# Designing a minibinder against an Amycolatopsis immunity protein

A loop tyrosine, with acidic residues close by in the sequence, is the landmark of this site on Immunity protein 50 of a polymorphic toxin system from Amycolatopsis. The target sequence may represent one domain of that protein.

Target: MDVRYDGLQPLSELGQTDVVLDGWGSVDLRNGAHVDRLGLVVGSRSIDLEVEFGLENGSGEARLTLLFSDVSVFSLEPELPLEVDPAYGHALLTELRAWRDTRPGFERRAGFSLGTTLMSLDFYATGLSATVRPLDGERGIETGG

Starting 66-residue minibinder: MRRKRPKVLKVIEDDETKSVIIIFDVSEIDLENEKQLKFLMIFVRQVVRGYERQGYTKIKYFLYRR

Every structure here, and every gain, loss or tie, is computed rather than measured. Each trial makes substitutions in the binder and is compared with the working design, the best one so far.

## Trial 1: I29W+R45E

Q: What does I29W+R45E do to the starting design?

A: It ranks far worse, with no reliable model of the complex. Originally, the binder's loop residue Ile29 rests against target Tyr88, and its helical Arg45 forms a salt bridge with target Glu79. Glutamate may turn that attraction into repulsion, while tryptophan may crowd the tyrosine. Either could be responsible.

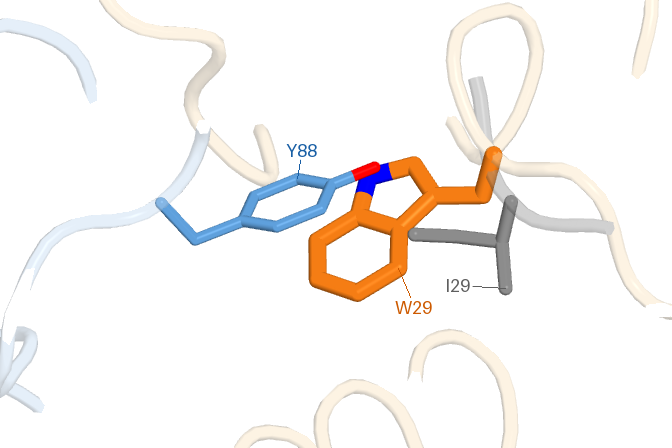
I29W beside target Tyr88, with the old side chain gray, the new one orange and target residues blue. Each close-up shows one of several predicted models, with close polar atoms joined by dashes; only those that persist from model to model count as bonds in the text.

## Trial 2: V8A+R49F

Q: How does V8A+R49F compare?

A: It scores far below the working design, and its placement is uncertain. Val8, in the binder's first strand, lies against target Arg30 and makes a backbone hydrogen bond to Asn31. The binder's helical Arg49 pairs with target Glu77 and Glu79. Alanine offers less packing surface and phenylalanine has no charge, so both are plausible costs.

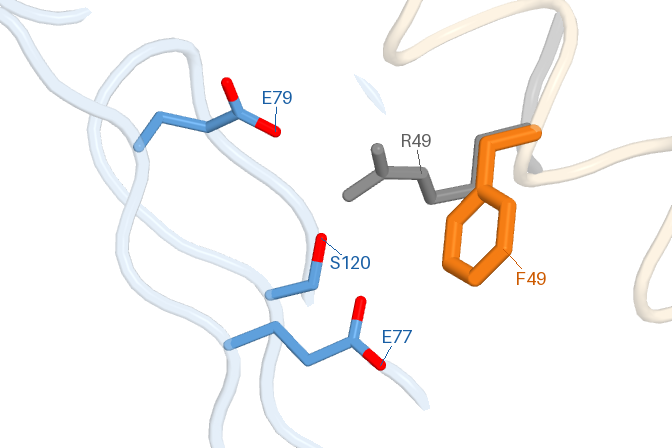
R49F overlaid on the earlier pose, near target Glu77, Glu79 and Ser120.

## Trial 3: Q46M+V47E

Q: What follows from Q46M+V47E, at neighboring helix positions?

A: Predicted affinity falls. Binder Gln46 hydrogen-bonds to target Ser120 and the Thr116 backbone; methionine keeps the packing against Glu79 and Thr94 but cannot replace those bonds. Like the valine before it, binder Glu47 touches target Thr94, and it adds a salt bridge to Arg30. However, binder Phe43 loses contact with that arginine. A new salt bridge does not guarantee a net gain.

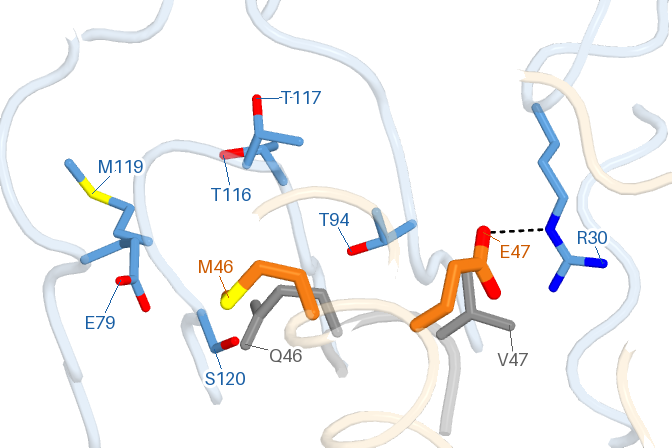
Q46M+V47E among target Arg30, Glu79, Thr94, Thr116 and Ser120.

## Trial 4: I42P+Q46M

Q: Where does the helix pair I42P+Q46M rank?

A: It ranks worse. Binder Ile42 sits against target Thr117, which proline only grazes, and binder Phe39 loses that threonine too. Proline may distort the helix, while Met46 again gives up glutamine's hydrogen bonds. Salt bridges gained with target Glu83 and Asp85 do not make up the difference.

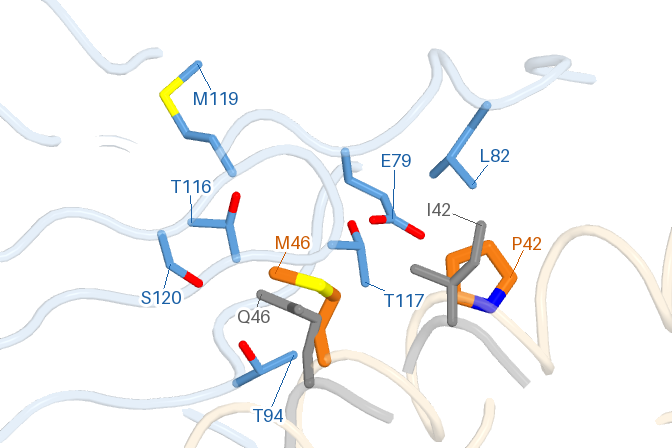
I42P+Q46M near target Glu79, Thr94, Thr116, Thr117 and Met119.

## Trial 5: E13Q+G50F

Q: What is the effect of E13Q+G50F?

A: Predicted affinity falls sharply. The binder's strand residue Glu13 only brushes target Gly15, and glutamine makes no lasting contact. In the helix, Gly50 skims target Glu95 and Arg97, whereas phenylalanine presses against Gly15 and Glu95. Binder Tyr51 and Gln54 lose their contacts with target Gly15 and Arg97, respectively, suggesting that the ring displaces its neighbors.

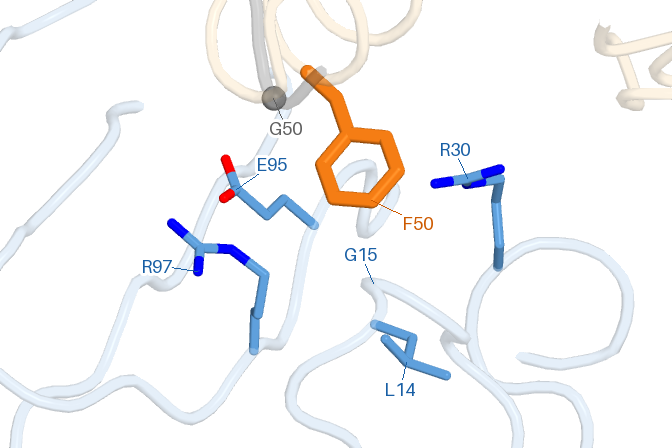
G50F with target Leu14, Gly15, Arg30, Glu95 and Arg97.

## Trial 6: P6L+F43R

Q: How does the binder fare with P6L+F43R?

A: It scores far below the working design, and no dependable pose emerges. Before the change, the binder's loop residue Pro6 and helical Phe43 both lean on target Leu92, with the ring also touching Arg30, Thr94 and Thr117. Arginine would bring charge to this packed patch, near another arginine. Losing proline's rigidity may also contribute.

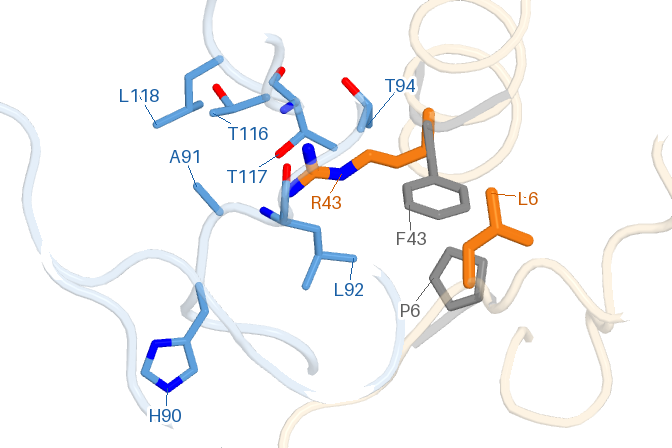
P6L+F43R overlaid on the earlier pose, near target His90, Leu92, Thr94 and Thr117.

## Trial 7: F43H+G50P

Q: What happens with F43H+G50P, both in the helix?

A: The variant ranks far worse and cannot be placed with confidence. Histidine keeps a ring at binder position 43 but is smaller and more polar, perhaps a poor partner for target Leu92. Proline at position 50, near target Glu95, removes a backbone hydrogen-bond donor and may bend the helix. The effects cannot be separated.

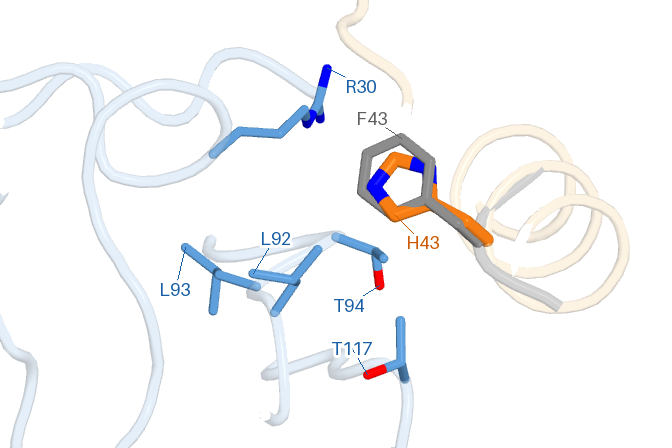
F43H with target Arg30, Leu92, Thr94 and Thr117.

## Trial 8: I42T+Q54M

Q: How does the helix pair I42T+Q54M compare?

A: Predicted affinity rises, and this becomes the working design. Binder Thr42 preserves isoleucine's contact with target Thr117. At position 54, glutamine rests on target Arg97, while methionine also reaches Leu14 and Gly15. A flexible nonpolar chain plausibly suits the leucine and the arginine's hydrocarbon stem, although threonine may share the credit.

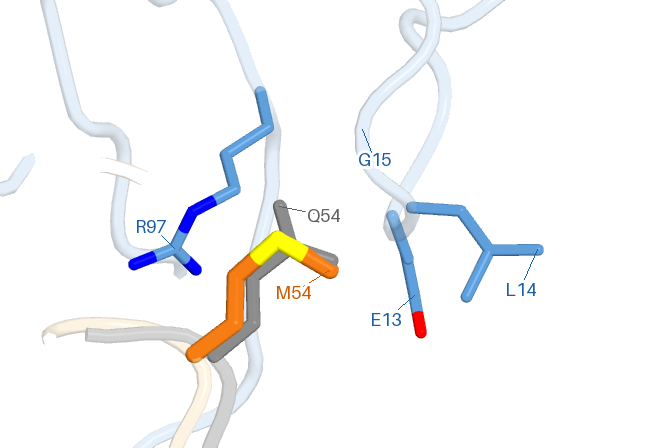
Q54M with target Glu13, Leu14, Gly15 and Arg97.

## Trial 9: V8S+G50R

Q: What does V8S+G50R do to the working design?

A: It ranks far worse, leaving the binding geometry unresolved. Serine removes much of the nonpolar surface that binder Val8 presents to target Arg30. Arginine at binder position 50 could in principle pair with target Glu95, but it needs far more room than glycine and would lie near target Arg97. Lost packing and crowding are both possible causes.

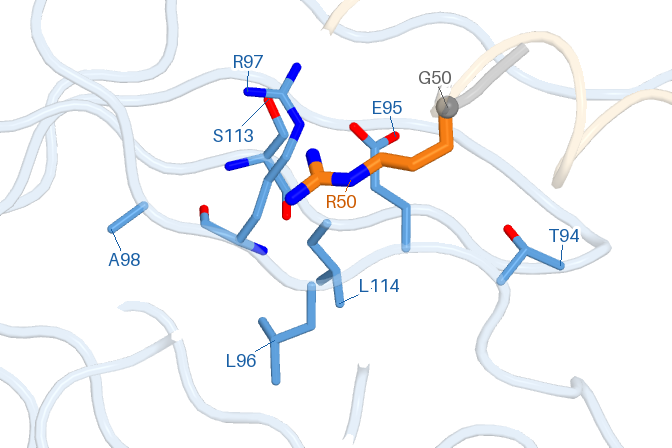
G50R overlaid on the earlier pose, near target Thr94, Glu95, Arg97 and Ser113.

## Trial 10: K4P+K7Y

Q: What comes of K4P+K7Y, near the binder's amino terminus?

A: It scores above the working design, so both substitutions are carried forward. In the binder's loop, Lys4 lies against target Tyr88, while Pro4 hydrogen-bonds to it through the backbone. In the strand, Tyr7 touches target Asn31 as lysine did. Binder Lys35 and Lys38 also gain salt bridges to target Asp85 and Glu83, respectively. Proline may steady the loop and tyrosine may suit the strand, but neither is tested alone.

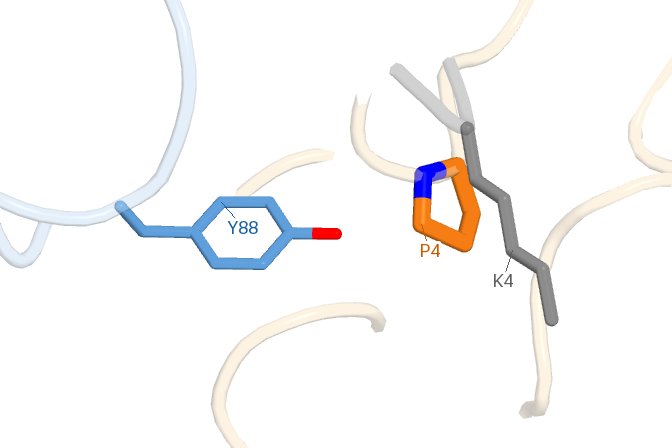
K4P beside target Tyr88.

## Trial 11: Q46Y+R49K

Q: How does Q46Y+R49K score?

A: Far below the working design. Binder Arg49 by now only grazes target Glu77, and lysine forms salt bridges with Glu77 and Glu79. Yet binder Tyr46, though it packs against target Glu79, Thr94 and Thr117, loses glutamine's hydrogen bonds to Thr116 and Ser120. As with methionine, packing seems a poor exchange for those bonds.

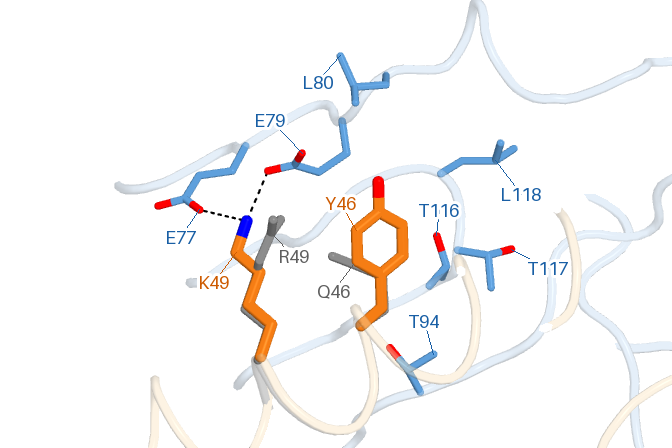
Q46Y+R49K near target Glu77, Glu79, Thr94, Thr116 and Thr117.

## Trial 12: R49F+G50P

Q: What results from R49F+G50P?

A: Predicted affinity falls steeply. Binder Phe49 finds no stable partner, losing even arginine's faint contact with target Glu77. Pro50 meets target Glu95 more closely than glycine does, but binder Met54 loses target Leu14 and Gly15. Proline may be shifting the end of the helix.

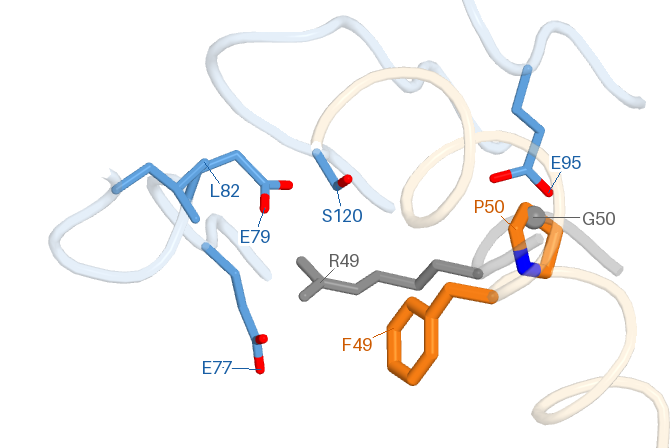
R49F+G50P near target Glu77, Glu79, Glu95 and Ser120.

## Trial 13: E13L+R53K

Q: Where does E13L+R53K stand?

A: It ranks about level, and the working design stays. Binder Glu13 now hydrogen-bonds to the backbone of target Gly15, whereas leucine merely brushes Leu14. In the helix, Lys53 retains arginine's salt bridges with target Glu95 and Asp122, shedding both a backbone hydrogen bond to Arg97 and the close approach to its like charge. These changes may offset each other.

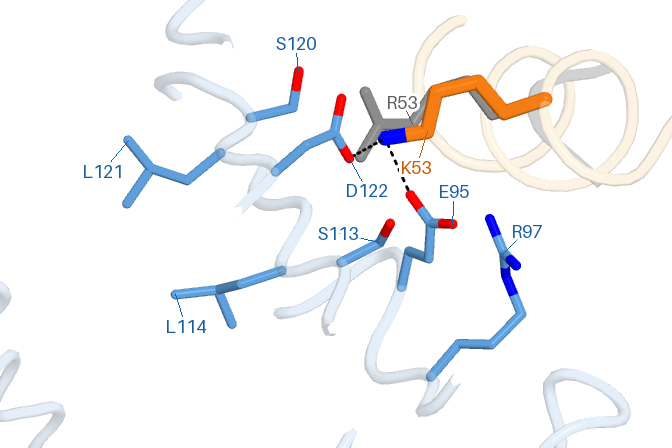
R53K with target Glu95, Arg97, Ser113 and Asp122.

## Trial 14: K35R+Y64R

Q: What is the effect of K35R+Y64R?

A: Predicted affinity is essentially unchanged, and neither substitution is kept. At binder helix position 35, arginine preserves lysine's salt bridge to target Asp85 and adds packing on Tyr88, while binder Lys38 loses its bridge to target Glu83. Position 64, in the third strand, makes no consistent target contact with either side chain.

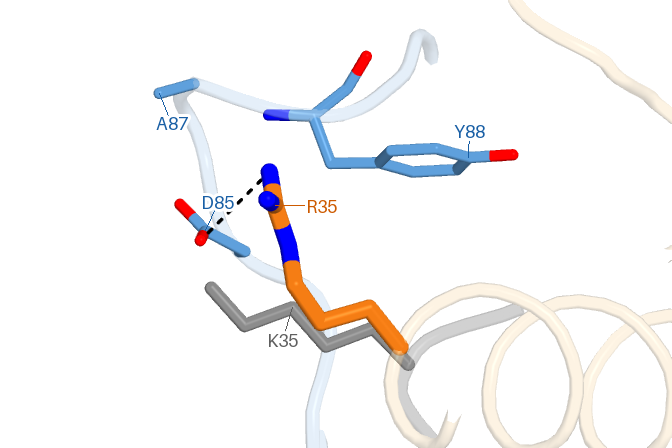
K35R with target Asp85, Ala87 and Tyr88.

## Trial 15: P4K+V11I

Q: How does P4K+V11I compare?

A: The scores are about even, so the working design stands. Restoring binder Lys4 trades the backbone hydrogen bond to target Tyr88 for a glancing contact with Asp85, and binder Arg3 gains a salt bridge to target Glu56. In the strand, Ile11 skims target Arg30 just as valine does. Proline therefore appears dispensable, at least alongside Ile11.

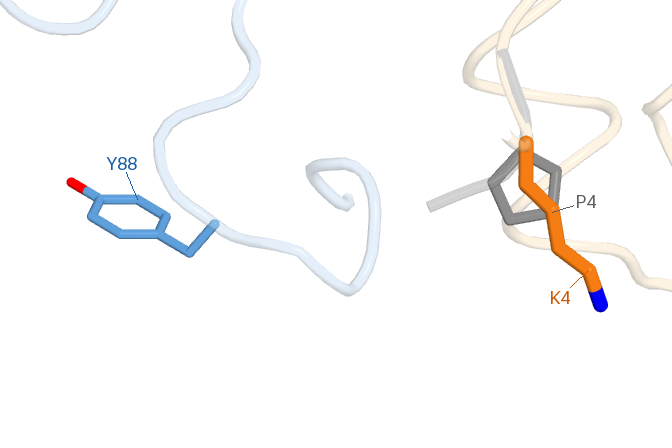
P4K beside target Tyr88.

## Trial 16: R5Q+T42V

Q: What happens with R5Q+T42V?

A: It ranks far worse. From the binder's loop, Arg5 hydrogen-bonds to the backbones of target Arg30, Asn31 and Ala33 and lies against Leu92. The shorter glutamine retains only packing on Arg30 and a hydrogen bond to Asn31. Binder Thr42 touches target Glu79, Val84 and Thr117 in the working design, but valine keeps only Glu79. Losing arginine's network is a likely cost, though valine may contribute.

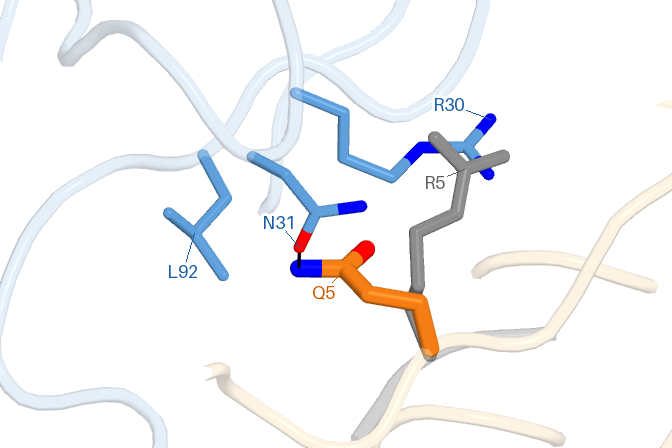
R5Q with target Arg30, Asn31 and Leu92, the old binder overlaid on the new pose.

## Trial 17: R3K+E13K

Q: How does the binder fare with R3K+E13K?

A: Predicted affinity holds roughly steady, and the pair is not adopted. Binder Lys3 still rests on target Tyr88 but gives up arginine's contact with Gly89 and its hydrogen bond to the Ala87 backbone. Binder Lys13 bonds to the backbone of target Leu14 instead of Gly15. Position 13 thus seems to tolerate either charge.

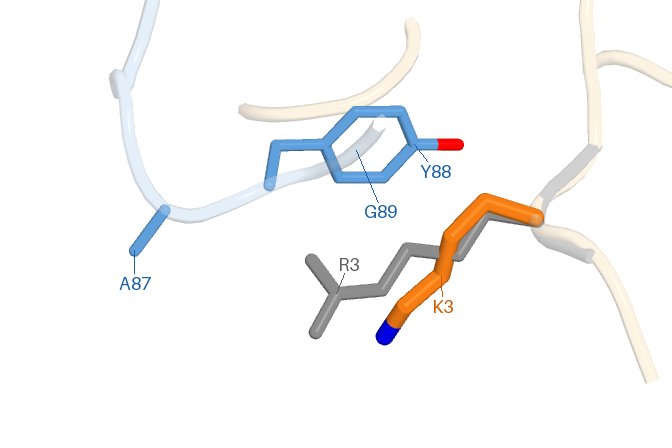
R3K with target Ala87, Tyr88 and Gly89.

## The resulting design

The best design comes from trial 10 and carries K4P+K7Y+I42T+Q54M. It ranks far better than the start, and its interface is predicted with confidence.

Final sequence: MRRPRPYVLKVIEDDETKSVIIIFDVSEIDLENEKQLKFLMTFVRQVVRGYERMGYTKIKYFLYRR

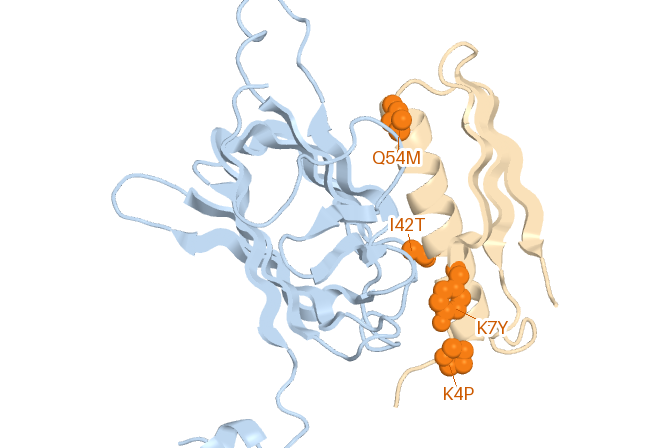
The final complex, with the target pale blue, the binder pale orange and side chains that differ from the start as orange spheres.

## What this target wants from a binder

Because the substitutions come in pairs, preferences at single positions remain inferences. The predictions favor a helix with nonpolar rings at binder positions 39 and 43, covering target Leu92 and Thr117, with Phe39 also meeting Tyr88. They favor Gln46 for its hydrogen bonds to target Thr116 and Ser120, small residues at 42 and 50 (threonine and glycine), and Met54 reaching toward target Leu14 and Arg97.

Positive side chains at binder positions 35, 38, 45 and 53 complement target Asp85, Glu83, Glu79 and the Glu95/Asp122 pair, respectively; lysine and arginine both appear acceptable at 35 and 53. Near the amino terminus, the predictions favor Arg5 bonding to the target backbone around Asn31, Val8 packing against target Arg30, and Tyr7 together with Pro4. Binder positions 3, 4, 13 and 64 look more forgiving.

The predictions disfavor proline within the helix, bulk at position 50, polar replacements for Phe43, smaller residues at 8, and negative charge facing target Glu79. Extra packing or a new salt bridge is not expected to pay when it comes at the cost of the hydrogen bonds from Gln46.